An antibody Fv against a HicA family toxin

We start with an antibody Fv that lays its third heavy-chain loop, CDR-H3, along the N-terminal strand of its target, a bacterial HicA family toxin from a type II toxin-antitoxin system. All structures and binding outcomes here are computed predictions, not measurements.

Here is the target: MKLSLKIGPSKKMEKLVESVGWTYLRPGPGSHKIFEHPDFNYHISIPYSRKDMDKGMWNKLLKQAGLK

And here is the starting design: VH: QVQLVQSGAEVKKPGSSVKVSCKASGGSLYLSVLSWVRQAPGQGLEWMGWIIPLLSTTNYAQKFQGRVIITADESSNTAYMELNSLKSEDTAVYYCAKGDAVIINELEVDVHFGFDIWGQGTMVTVSS VL: DIVLTQTPLSLPVSLGDQASISCRSSQSLLDSDGNTQLHWYLQKPGQSPKLLIYKVSNRASGVPDRFSGSGSGTDFTLKISRVEAEDLGVYFCSQSLDDSSLTFGAGTKLELK

Binder residues carry H: for the heavy chain or L: for the light, and target residues have no prefix. Numbering runs sequentially along each chain, without an antibody scheme.

H:Leu107, H:Val109 and H:Val111 form backbone hydrogen bonds with Leu5, Leu3 and Met1. CDR-H1 rests on the helix bearing Lys15, Leu16 and Ser19, CDR-H2 spans helix and strand, and the light chain meets Met1 and Lys2. Each trial modifies the best design so far, which we call the reference, and is compared with it.

We begin with H:Glu106Asp. This CDR-H3 glutamate lies against the helical residues Lys55 and Asn59, forming a salt bridge with the lysine. The predicted effect is neutral, so the reference stands. The shorter aspartate loses Lys55 but hydrogen-bonds to Asn59, perhaps an even trade.

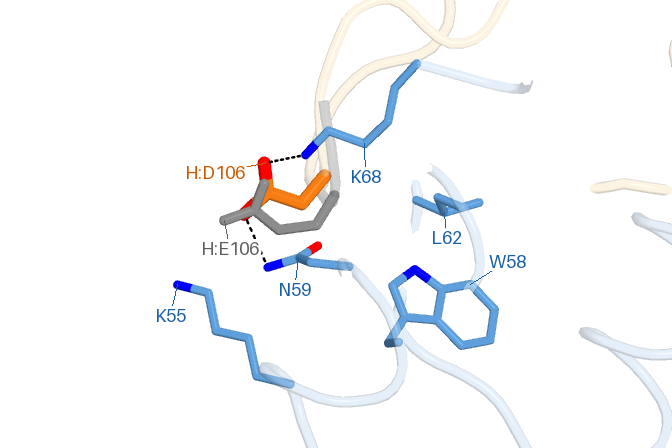
H:Glu106Asp near Lys55, Trp58 and Asn59, with the old side chain gray, the new one orange and target residues blue. Here and below, any dashes link polar atoms that lie close in one sampled model; the text counts only contacts that most of the models share.

Next come H:Leu107Phe and, in CDR-L1, L:Asp33Pro. The leucine holds Leu5 through its backbone, and the aspartate touches Lys2. The prediction hardly changes, and neither is kept. Phenylalanine retains the backbone bond and reaches Lys55, but H:Glu106 stops packing against that lysine and proline lets go of Lys2. Gains and losses may cancel.

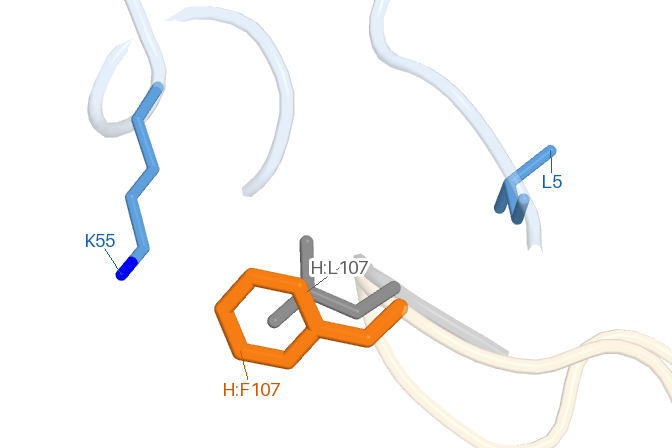
H:Leu107Phe beside Leu5 and Lys55.

Now take H:Tyr30Glu with L:Asp33His. The CDR-H1 tyrosine covers Lys15, Leu16 and Ser19, while the aspartate meets Lys2. Here the predicted effect is negative, and the pair is dropped. The variant cannot be placed reliably on the target. Glutamate may be a poor cover for nonpolar Leu16, although histidine could also contribute.

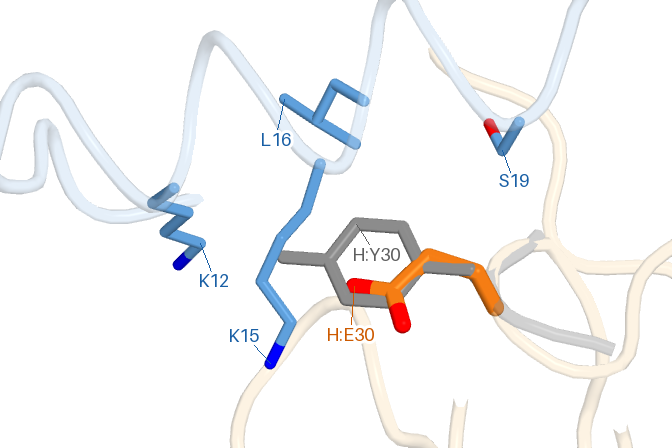
H:Tyr30Glu with Lys12, Lys15, Leu16 and Ser19.

Another trial combines H:Glu106Ile and H:Leu107Tyr, replacing the salt-bridge partner of Lys55 and the backbone partner of Leu5. The predicted effect is positive, and both enter the reference. Isoleucine lies against Lys55, Trp58 and Asn59. Tyrosine keeps the backbone bond while touching and hydrogen-bonding to Lys55. A lysine offers a nonpolar stem as well as a charged tip, so the pair plausibly satisfies both without a salt bridge. We cannot divide the credit.

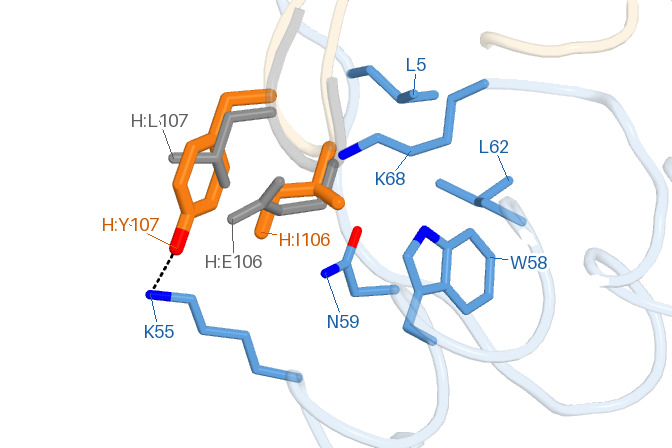
H:Glu106Ile and H:Leu107Tyr among Leu5, Lys55, Trp58 and Asn59.

We turn to H:Leu31Ile in CDR-H1 and L:Asp99Pro in CDR-L3, where the old residues touch Ser19 and Met1, respectively. Together they have a positive predicted effect and are carried forward. Their partners stay the same, so the contacts offer no explanation. Branched isoleucine and rigid proline might steady their loops.

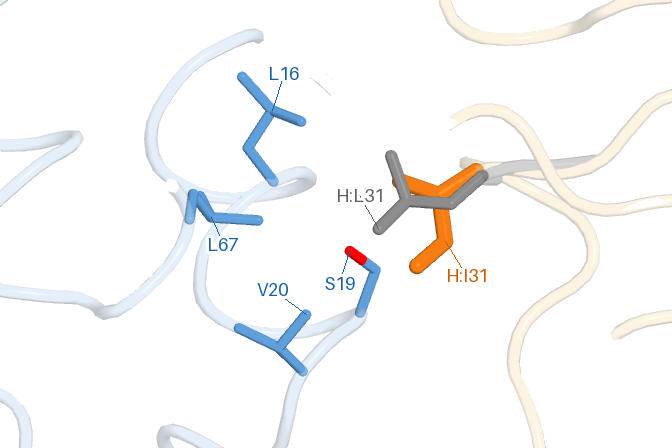
H:Leu31Ile near Leu16, Ser19 and Val20.

L:Pro99Val then replaces that proline beside Met1. The predicted effect is neutral, and proline stays. Valine also touches Met1, now joined by L:Asp31, suggesting that the proline ring itself is dispensable.

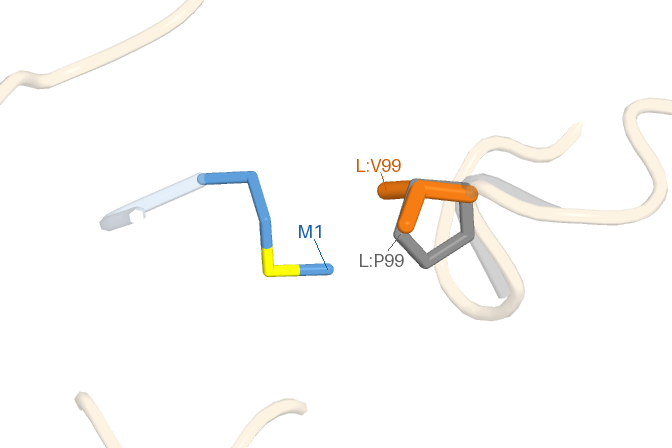
L:Pro99Val beside Met1.

H:Tyr30Trp enlarges the ring covering Lys15, Leu16 and Ser19. With a strongly negative predicted effect, it is rejected. No dependable bound arrangement emerges. Being aromatic is apparently not enough here, and tryptophan may be too bulky against this helix.

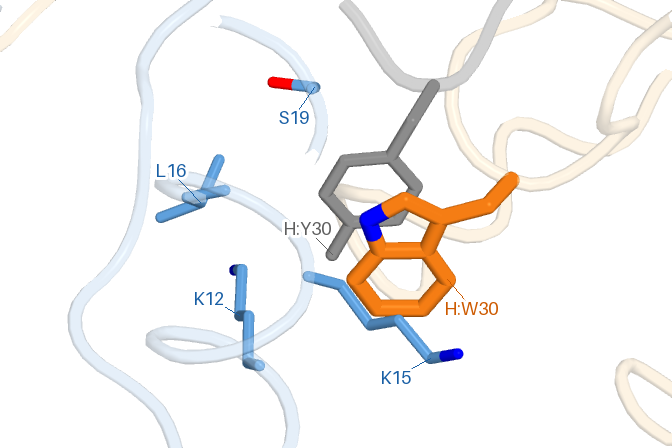
H:Tyr30Trp with Lys12, Lys15, Leu16 and Ser19.

H:Tyr30Ser shrinks the same helix-facing side chain, alongside L:Leu97Ala, at a CDR-L3 leucine that only grazes Met1. The predicted effect is strongly negative, and the reference holds. Again the placement is uncertain. Losing the tyrosine's broad surface is a likely cause, though this trial does not isolate it.

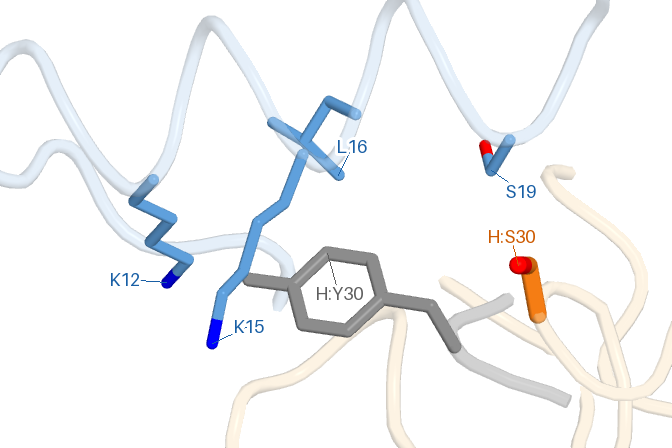
H:Tyr30Ser with Lys12, Lys15, Leu16 and Ser19.

Back in CDR-H3, H:Ile106Met and H:Tyr107Ile replace the two residues against Lys55, the first of which also touches Trp58 and Asn59. The prediction is negative, so neither is adopted. Methionine misses Trp58, and the new isoleucine keeps the Leu5 backbone bond but leaves Lys55. Neighboring contacts shift too, but thinner coverage of this helix may explain the decline.

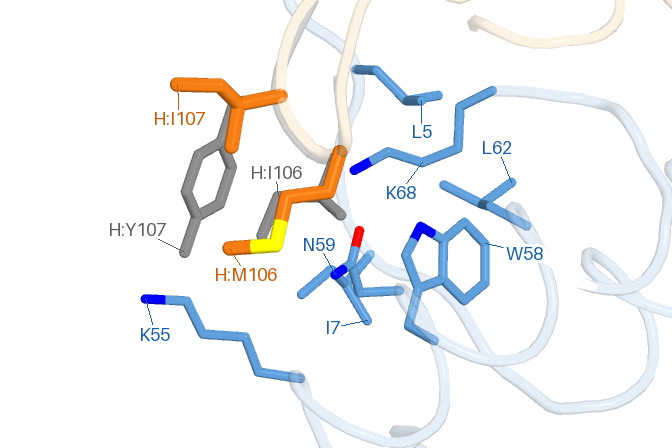
H:Ile106Met and H:Tyr107Ile among Leu5, Lys55, Trp58 and Asn59.

Consider H:Ile31Thr with H:Phe113Gln, at residues touching Ser19 and Met1, respectively. Their predicted effect is negative, and we set them aside. Both replacements keep those partners, while L:Gln37 loses Met1 amid other rearrangements. Each substitution makes a nonpolar side chain polar, so either might weaken hydrophobic packing even though contact persists.

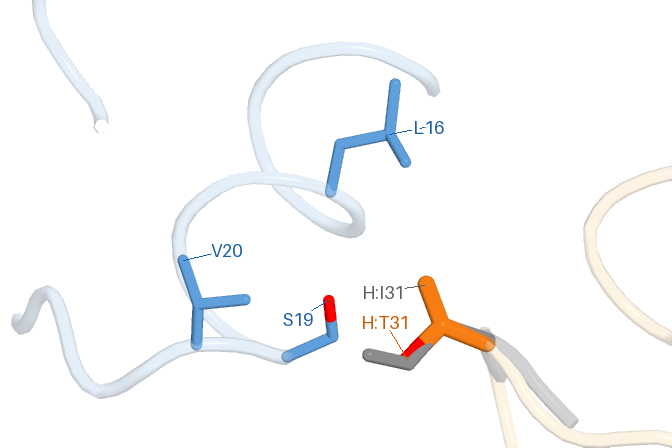
H:Ile31Thr near Leu16, Ser19 and Val20.

H:Leu55Val comes with H:Tyr107Leu. The CDR-H2 leucine sits on Leu3 and Leu5, and the tyrosine leans on Lys55. A large negative effect is predicted, leaving the reference unchanged. Valine only skims Leu3 and Ser4, while H:Leu107 keeps its backbone bond and trades Lys55 for Ile7. Valine may be too short to pack against the strand, but the missing tyrosine and shifts elsewhere could also matter.

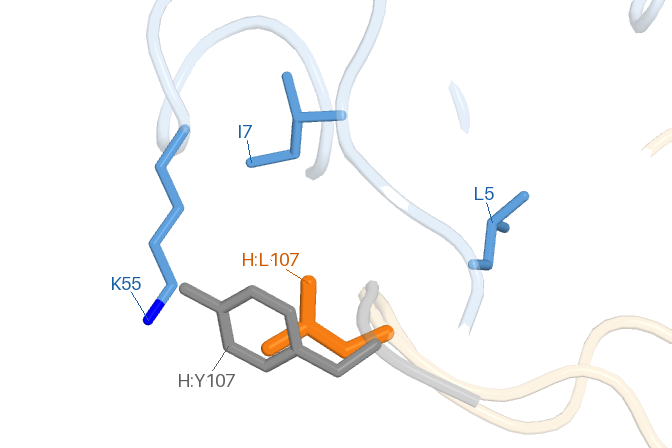
H:Tyr107Leu with Leu5, Ile7 and Lys55.

H:Leu54His and H:Leu55Trp change the adjacent CDR-H2 leucines, which together cover Leu3, Leu5 and Leu16. The predicted effect is sharply negative, and both leucines stay. There is no trustworthy pose to inspect. A polar histidine and a bulky tryptophan may fit poorly where leucine meets leucine.

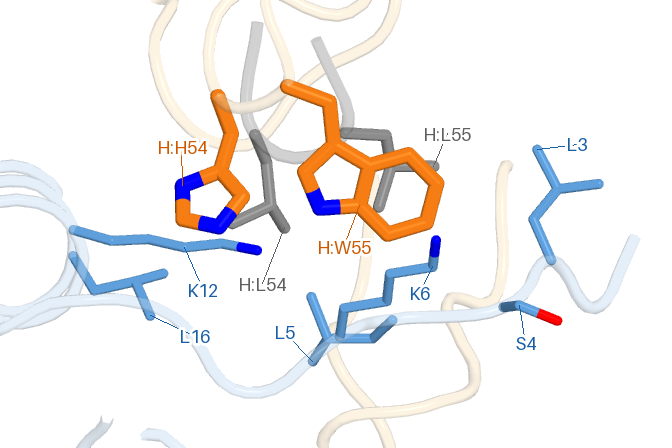
H:Leu54His and H:Leu55Trp, laid onto the earlier design's pose, near Leu3, Leu5 and Leu16.

H:Asn105Asp adds a charge at a CDR-H3 position that just brushes Leu5 and Lys68. The predicted effect is positive, making this the reference. Aspartate remains at the margin, but H:Ile106 and H:Tyr107 now reach Ile7. Attraction to Lys68, or a small adjustment of the loop, could account for the gain.

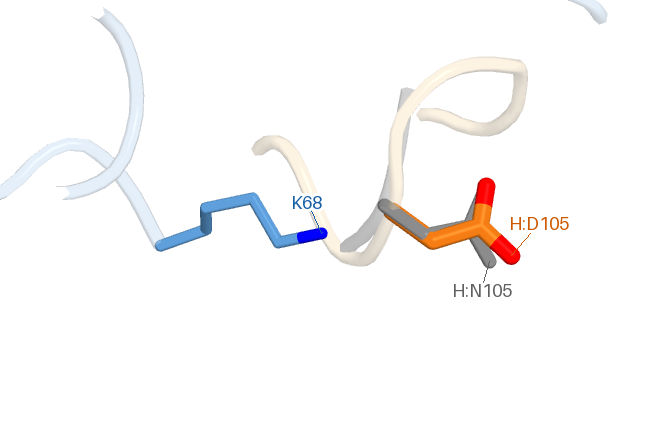
H:Asn105Asp near Lys68.

We then pair H:Asp105Asn with L:Leu97Phe. The aspartate grazes Leu5 and Lys68, and the leucine grazes Met1. This comes out negative in the prediction and is not kept. Asparagine brushes only Leu5, both Ile7 contacts vanish, and phenylalanine still scarcely meets Met1. That mirrors the previous trial and points toward the lost aspartate, without clearing phenylalanine.

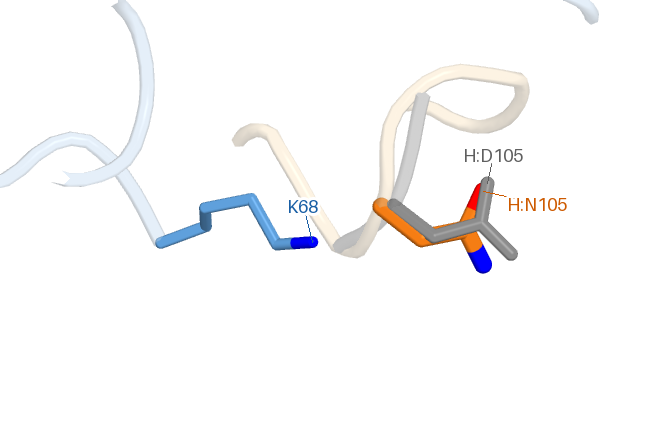
H:Asp105Asn near Lys68.

H:Asp110Ser alters the CDR-H3 residue that hydrogen-bonds to the backbone of Met1. Its predicted effect is strongly negative, so aspartate remains. Serine loses the bond and hardly reaches Met1. It probably lacks the length, and perhaps the charge, to hold the target's amino terminus.

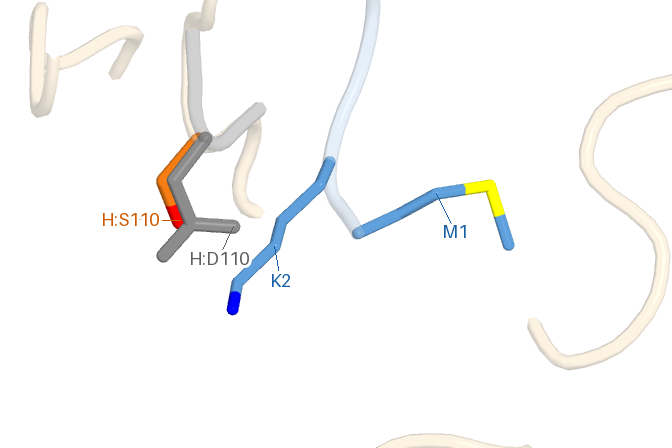
H:Asp110Ser beside Met1 and Lys2.

The best design overall carries H:Leu31Ile, H:Asn105Asp, H:Glu106Ile, H:Leu107Tyr and L:Asp99Pro. Relative to the start, the predicted effect is strongly positive, and the interface is modelled with confidence.

Here is its sequence: VH: QVQLVQSGAEVKKPGSSVKVSCKASGGSLYISVLSWVRQAPGQGLEWMGWIIPLLSTTNYAQKFQGRVIITADESSNTAYMELNSLKSEDTAVYYCAKGDAVIIDIYEVDVHFGFDIWGQGTMVTVSS VL: DIVLTQTPLSLPVSLGDQASISCRSSQSLLDSDGNTQLHWYLQKPGQSPKLLIYKVSNRASGVPDRFSGSGSGTDFTLKISRVEAEDLGVYFCSQSLDPSSLTFGAGTKLELK

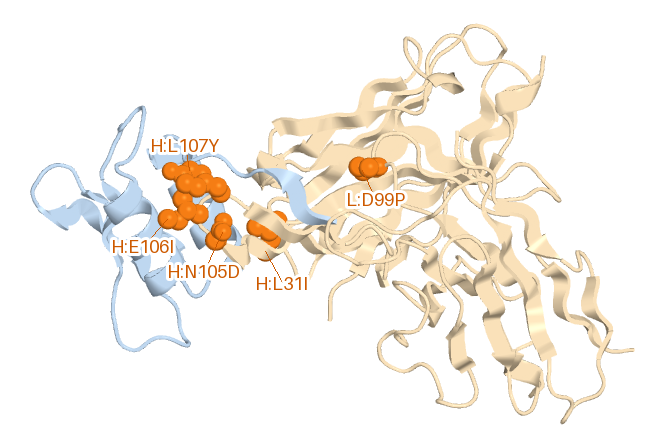
The whole final complex, with the target pale blue, the binder pale orange and side chains that differ from the start as orange spheres.

So what does this target want? The predictions favor a CDR-H3 whose backbone pairs with the N-terminal strand through H:Tyr107, H:Val109 and H:Val111, with H:Asp110 securing Met1. Around that core, they favor tyrosine at H:30 and leucines at H:54 and H:55, while H:Ile103, never varied, sits among the target's leucines. They also prefer aspartate at H:105, near Lys68, and the pairing of H:Ile106 with H:Tyr107 over the original salt bridge. H:Ile31 and L:Pro99 are favored together, with valine about as good at L:99.

The clearest things to avoid are tryptophan at H:30 and serine at H:110. From paired substitutions, the predictions also discourage small or acidic residues at H:30, reshaping the CDR-H2 leucines, and making H:31 and H:113 polar.